# Mutating a minibinder against a bacterial GNAT family N-acetyltransferase

Target, a bacterial GNAT family N-acetyltransferase: MPAAKILRQQPASRIPSPTMRTDTLRLRPLRPEDEAVVRAAQLALGQEVFTFALGLEPELGWADYLTRLEHNRRGIDLPDGMVASTFLAAVVDGEIVGRTSIRHELTDSLRRDGGHIGYAVIREHRRRGYGRAILRQSIVIARRLGIERILVTCDDSNIGSAKIIESCGGALDSVVARADGRPTRRYWID

Starting binder: MRYRMSRDGDWYSFEFFDDDGDTAVVFISIDPDDLLELELRTPNGLEVDEDDILEAVEIVDRLR

Computed backbone of the complex, before any changes:
Amino acid sequence: MPAAKILRQQPASRIPSPTMRTDTLRLRPLRPEDEAVVRAAQLALGQEVFTFALGLEPELGWADYLTRLEHNRRGIDLPDGMVASTFLAAVVDGEIVGRTSIRHELTDSLRRDGGHIGYAVIREHRRRGYGRAILRQSIVIARRLGIERILVTCDDSNIGSAKIIESCGGALDSVVARADGRPTRRYWID
Amino acid sequence: MRYRMSRDGDWYSFEFFDDDGDTAVVFISIDPDDLLELELRTPNGLEVDEDDILEAVEIVDRLR
């Protein structure tokens, strides 16, 4: 029988730091109140030639967009040639910091340069560990969907994303040119 | 890794422990339309690998 009663004493070095926000990340569906942040991210990342909110057009109403995302997830009324996909916001402390899109299977285009998982971190939130956290949780979701080999892609010039994918077990398969000519890295996670 | 599971409403929590007493928590919800939501909290940097998280998700799938 242990006689010591030191169980309540906590080392001071274990007290969470102000960077505790990087230790908590949630993936969830978009909500009605997310419209302004998501449309702002769509404009901002569009300047980097990246589509943040897949399928969101300026004239499309927000409620209709959310319905389309849920239909996409469930495979309801998909356009010809599209596959089901799950689109989630990445949230830290109630703030959207990024997104992930998880395609449930690969079309020819997705196998070439789109991949199973496409994630993004909003510029102001980068370099805080969020990209890795998003990818790790996306991998779990993809595996639950039955995806054994996960294809993840990034622009060849995006060193940060390449390192994140490699840290999650990504093995570089190839570099291919996209339709716009930009070279894209293709990684398999087994 | 050792864990303790509990449920609060629509969410299951899996508190994982290492030998030093550090913990990490995985929160899991699967709604009736099969949407998986995850939240990870790692206040001391203890990482739970993806296989352990997936095993927890599979337990929730069986319980719901």
């Amino acid at each position: 029988m242990p006689a010591a009663k030191i169980l309540r004493q906590q080392p001071a070095s274990r007290i969470p730091s102000p960077t505790m926000r990087t230790d908590t990340l949630r993936l969830r569906p978009l909500r009605p109140e997310d419209e302004a942040v998501v449309r702002a991210a769509q404009l901002a990342l569009g300047q980097e030639v990246f589509t943040f909110a897949l399928g969101l057009e300026p004239e499309l109403g927000w409620a209709d967009y959310l319905t389309r995302l849920e239909h996409n997830r469930r495979g309801i009324d998909l356009p010809d040639g599209m596959v089901a996909s799950t689109f989630l916001a990445a949230v830290v402390d109630g703030e959207i910091v990024g997104r992930t899109s998880i395609r449930h299977e690969l079309t020819d285009s997705l196998r070439r340069d789109g991949g199973h998982i496409g994630y993004a971190v909003i510029r102001e939130h980068r370099r805080r560990g969020y990209g890795r956290a998003i990818l790790r949780q996306s991998i779990v979701i993809a595996r639950r969907l039955g995806i054994e080999r996960i294809l993840v892609t990034c622009d060849d010039s995006n060193i940060g994303s390449a390192k994140i994918i490699e840290s999650c077990g990504g093995a570089l398969d190839s570099v291919v040119a996209r339709a716009d000519g930009r070279p894209t890295r293709r990684y398999w996670i087994d | 890794m050792r864990y303790r599971m509990s449920r609060d409403g629509d969410w299951y929590s899996f508190e994982f422990f290492d030998d030093d007493g550090d913990t990490a928590v995985v929160f899991i919800s699967i709604d009736p339309d099969d949407l998986l939501e995850l939240e990870l909290r790692t206040p001391n940097g203890l990482e739970v690998d993806e296989d352990d998280i997936l095993e927890a998700v599979e337990i929730v799938d069986r319980l719901r």

All structures and outcomes here are computed predictions, with nothing measured in a laboratory.

## The binder's strands and helix

What does I30Y+V57L, in the binder's third strand and its helix, do to the starting design?

Prediction: The variant ranks far lower. Ile30 and Val57 both pack against the target's Arg144, and with the larger side chains no reliable binding arrangement emerges. Crowding is possible, but either mutation could be responsible.

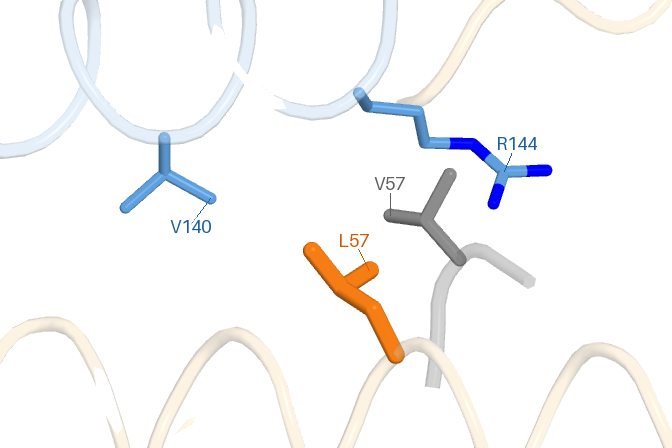
V57L beside target Val140 and Arg144, with the old side chain gray, the new one orange and target residues blue. Throughout, dashed lines are the polar contacts of just the one model drawn; the text counts only contacts that most of the models share.

How does L40T+R64Y, in the fourth strand and at the binder's C-terminus, compare with that same parent sequence?

Prediction: It ranks much worse. Thr40 keeps the backbone pairing with target Leu25 and trades leucine's packing on target Gln137 for a hydrogen bond. Tyr64 removes a positive charge near target Arg144 but finds no lasting partner. The binder shifts, and its Leu54 loses contact with Arg144. These polar improvements may not repay the lost packing.

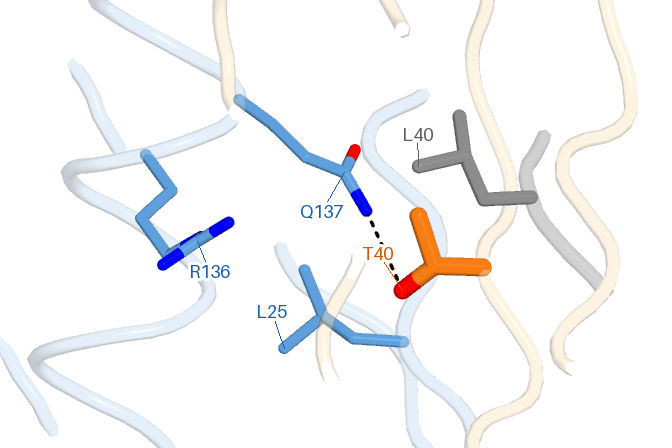
L40T with target Leu25, Arg136 and Gln137.

## The binder's loops and the turn into its fourth strand

What follows from the two aromatic side chains of I30F+D33Y?

Prediction: The ranking is about unchanged. Phe30 still rests on target Arg144, so bulk at position 30 can be tolerated. Tyr33 keeps the backbone hydrogen bond to target Arg73, removes the negative charge near target Glu70 and packs on target Arg74. As the binder moves, however, its Asp31 approaches Glu70 and its Asp34 loses a backbone hydrogen bond to Arg144. Gains and losses may cancel, and the parent sequence stays.

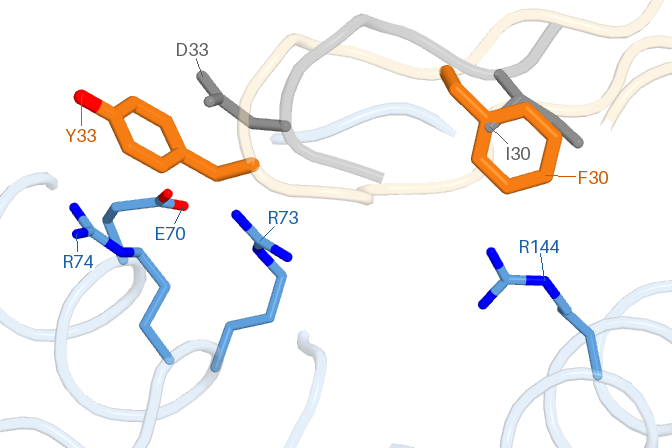
D33Y and I30F with target Glu70, Arg73, Arg74 and Arg144.

Does the loop mutation D20N matter?

Prediction: It makes no appreciable difference and is not kept. Asp20 has no persistent partner, and the neutral Asn20 only grazes target Gln10.

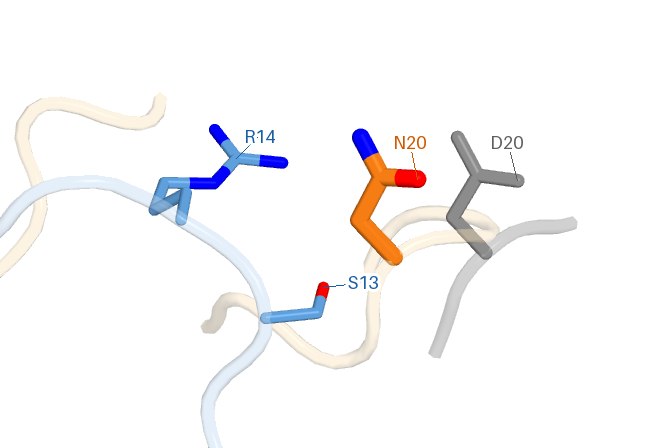
D20N with target Ser13 and Arg14.

How does D33K+L36I, in a loop and the adjoining fourth strand, fare?

Prediction: This variant ranks higher and becomes the parent sequence. Lys33 retains the backbone hydrogen bond to target Arg73, exchanging one like-charge neighbor, target Glu70, for another, target Arg74. Ile36 keeps leucine's packing on target Ile141 but not on Arg144. In the shifted complex, binder Glu39 gains a salt bridge to target Arg26, and binder Asp34 moves its backbone hydrogen bond from Arg144 to Arg73. Isoleucine's preference for strands may help, though the two mutations cannot be separated here.

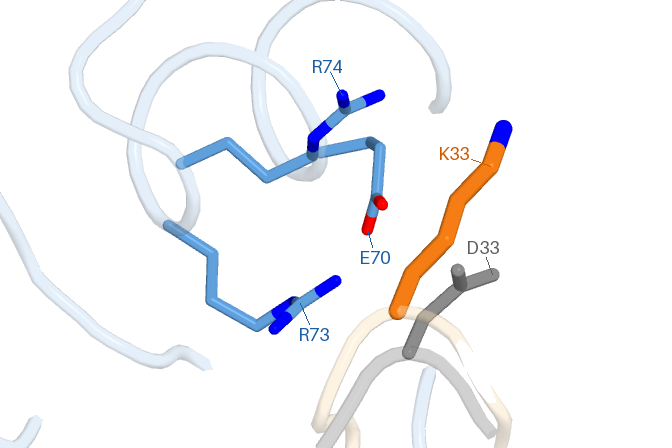
D33K with target Glu70, Arg73 and Arg74.

What happens when L35A shortens a side chain early in the fourth strand?

Prediction: It is predicted to strengthen binding and is carried forward. Leu35 packs on target Pro29 and Arg73, whereas alanine reaches only Arg73. Binder Glu37 gains a salt bridge to target Arg31, and binder Asp34 recovers its backbone hydrogen bond to target Arg144, although binder Glu50 loses packing on target Arg136. The smaller residue probably lets the strand settle more favorably.

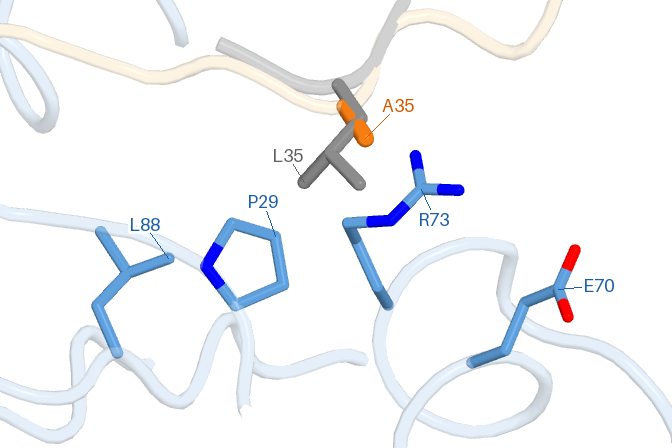
L35A with target Pro29, Glu70, Arg73 and Leu88.

What is the effect of R2P+K33D, which alters the binder's N-terminus and restores aspartate at position 33?

Prediction: The ranking holds roughly level, so the parent sequence stays. Neither residue at position 2 engages the target steadily. The binder shifts, and Asp33 again lies near target Glu70 while keeping the backbone bond to Arg73. This suggests that Ile36 may matter more than Lys33 in the earlier gain.

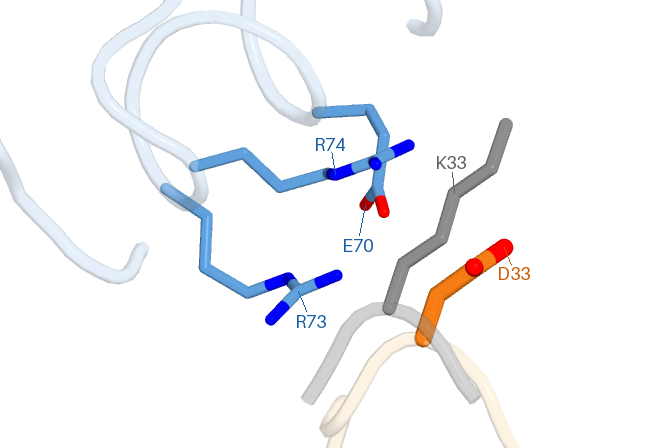
K33D with target Glu70, Arg73 and Arg74.

## The far end of the fourth strand, and the helix

Where does R41S+I53M, with one mutation in the strand and one in the helix, rank?

Prediction: It ranks better, and both mutations enter the parent sequence. Arg41 only brushes target Asp23 and Thr24, while the short Ser41 packs against Thr24 and hydrogen-bonds to it. Met53, like isoleucine, packs on target Val140. Binder Leu38 gains packing on Val140, and binder Glu50 regains it on target Arg136. Flexible methionine may allow a closer fit on this target helix.

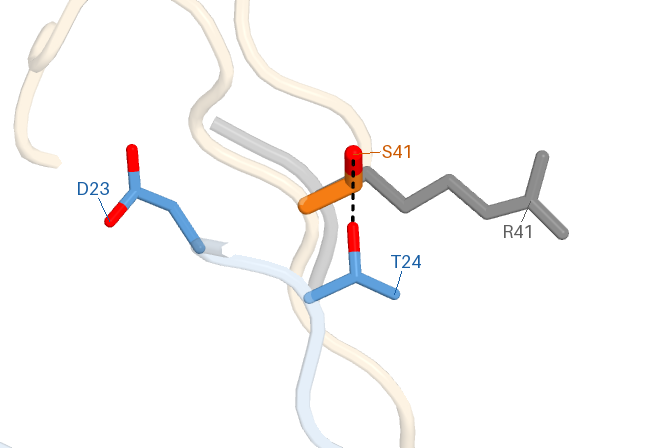
R41S with target Asp23 and Thr24.

What about P32A+S41R, which changes a loop proline and brings back the arginine?

Prediction: The variant ties approximately with the parent sequence and is not adopted. Position 32 has no steady contact either way. Arg41 packs on target Thr24 without serine's hydrogen bond. That bond therefore seems dispensable, pointing to Met53 as the likelier source of the preceding gain.

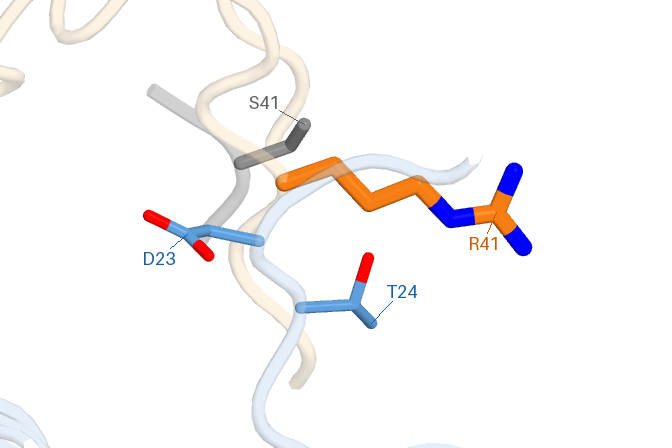
S41R with target Asp23 and Thr24.

## The third and fourth strands and their flanking loops

What comes of I30V+I36V, which removes one carbon from each of two strand residues?

Prediction: Binding is predicted to weaken sharply. In the parent sequence, Ile30 packs on target Arg144 and Ile36 on target Ile141. With two valines, the binder has no dependable placement. Valine suits strands well, so insufficient reach at one or both positions is a plausible cause.

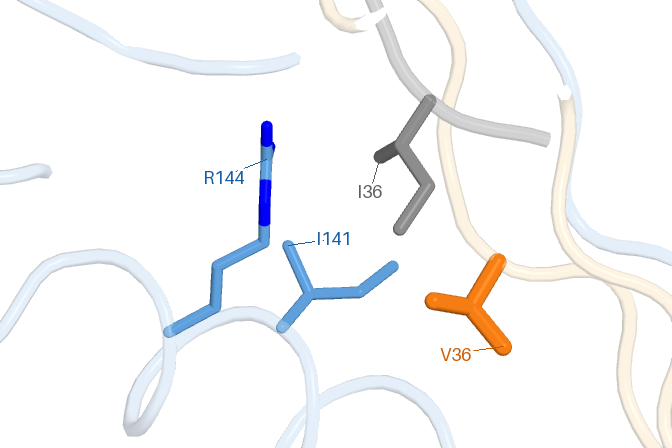
I36V, overlaid on the parent sequence's pose, with target Ile141 and Arg144.

How does I30K, in the third strand, fare alone?

Prediction: It ranks far lower. Hydrophobic packing on target Arg144 gives way to a positive charge beside that arginine. The binder shifts, losing Ile36's packing on target Ile141, Glu37's salt bridge to target Arg31 and Leu38's backbone hydrogen bond to target Gln137. Repulsion and lost packing probably combine to unsettle the neighboring strand.

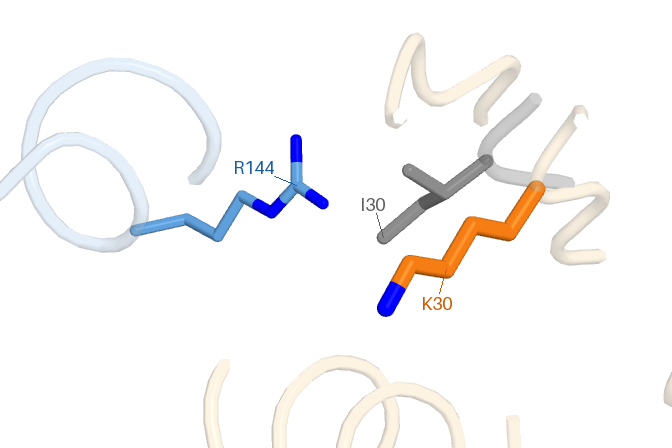
I30K with target Arg144.

What does D34E+E37L do in the fourth strand?

Prediction: This pair ranks much worse. Asp34 has only marginal contact with target Arg73 and Arg144, but Glu37 forms salt bridges with target Arg26 and Arg31 and packs on Arg28 and Pro29. The variant yields no trustworthy complex. Leucine cannot make those bridges, so E37L is the likelier cause, although Glu34 may contribute.

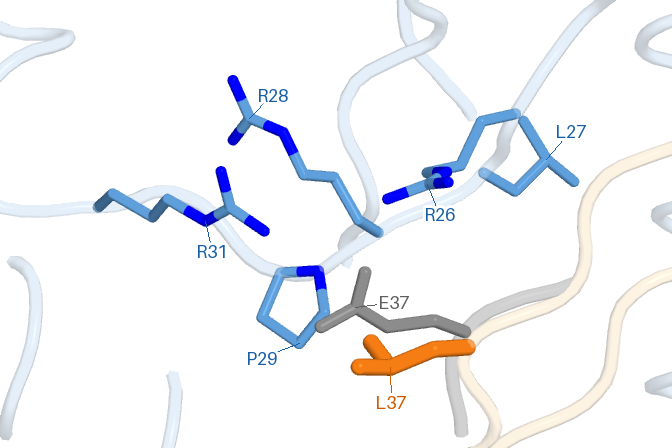
E37L, overlaid on the parent sequence's pose, with target Arg26, Leu27, Arg28, Pro29 and Arg31.

And D34S by itself, at the start of that strand?

Prediction: The variant ranks lower. Asp34 skims target Arg73 and Arg144, and Ser34 likewise just skims target Pro29, Glu70 and Arg73. Yet the binder moves, and its Lys33 and Ala35 both lose contact with Arg73. Position 34's own contacts explain little, but aspartate may shape the turn or offer longer-range attraction to the arginines.

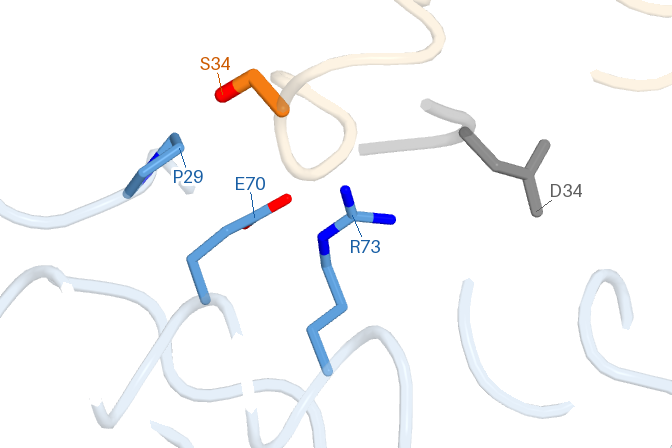
D34S with target Pro29, Glu70 and Arg73, the old binder overlaid on the new pose.

What is the result of L38P, midway along the fourth strand?

Prediction: A large drop in rank follows. Leu38 pairs its backbone with target Leu27, makes a backbone hydrogen bond to target Gln137, and packs on Gln137, Val140 and Ile141. With proline, no convincing complex forms. Proline lacks an amide hydrogen and distorts strands, so it probably disrupts both pairing and packing.

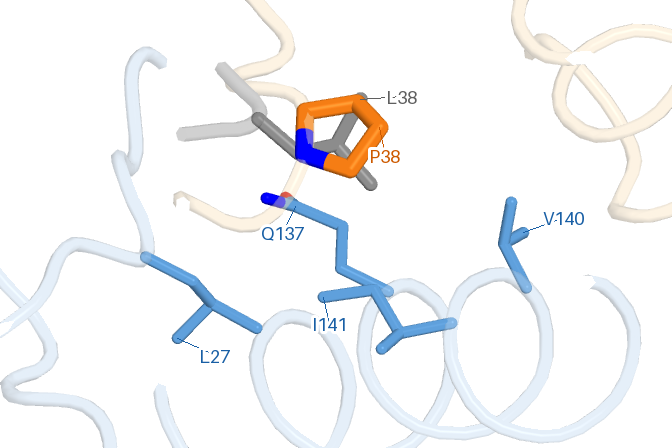
L38P, overlaid on the parent sequence's pose, with target Leu27, Gln137, Val140 and Ile141.

How do the acidic residues of K33E+N44D, in the loops at either end of that strand, compare?

Prediction: They rank far below the parent sequence. Glu33 loses lysine's backbone hydrogen bond to target Arg73, and position 44 has no stable contact before or after. The binder shifts, its Ala35 leaves Arg73, and its Leu38 loses the backbone bond to target Gln137. Since Asp33 is tolerated, negative charge at position 33 is not a sufficient explanation, and either mutation could be involved.

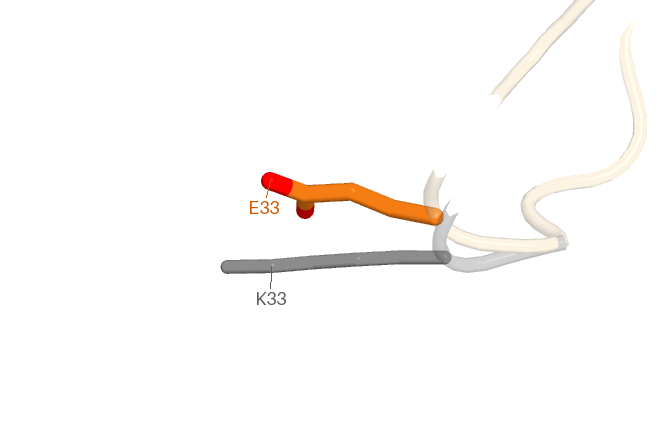
K33E, with the old binder overlaid on the new pose and no target residue near enough to draw.

## The whole interface

The best design carries D33K+L35A+L36I+R41S+I53M. It ranks far higher than the start, and its interface is predicted with confidence.

Final binder: MRYRMSRDGDWYSFEFFDDDGDTAVVFISIDPKDAIELELSTPNGLEVDEDDMLEAVEIVDRLR

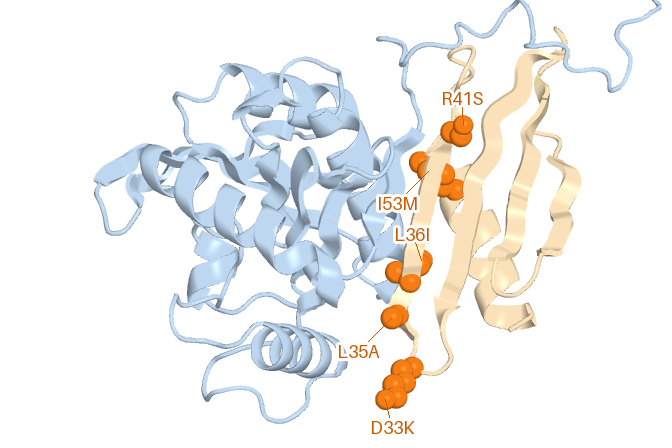
The final complex, with the target pale blue, the binder pale orange and side chains that differ from the start as orange spheres.

The predictions favor a binder that extends the target's sheet, with the backbones of binder Leu38, Leu40 and Thr42 pairing with target Leu27, Leu25 and Asp23. They also favor hydrophobic side chains of sufficient reach against the target's helix: binder Ile30 on Arg144, Ile36 on Ile141, Leu38 on Val140 and Ile141, and Met53, Leu54 and Val57 along Val140 to Arg144.

Acidic binder residues complement the surrounding target arginines. Glu37 and Glu39 meet Arg26, with Glu37 also reaching Arg31, while Glu47, Glu50 and Asp61 meet Arg132, Arg136 and Arg144 respectively. At the binder's turn, alanine is preferred to leucine at 35 and aspartate to serine at 34. Positions 33 and 41 accept several side chains.

The predictions most clearly disfavor lysine at binder position 30 and proline at 38. Evidence from paired mutations also cautions against shortening Ile30 and Ile36 together, making position 40 polar, or removing the charge of Glu37.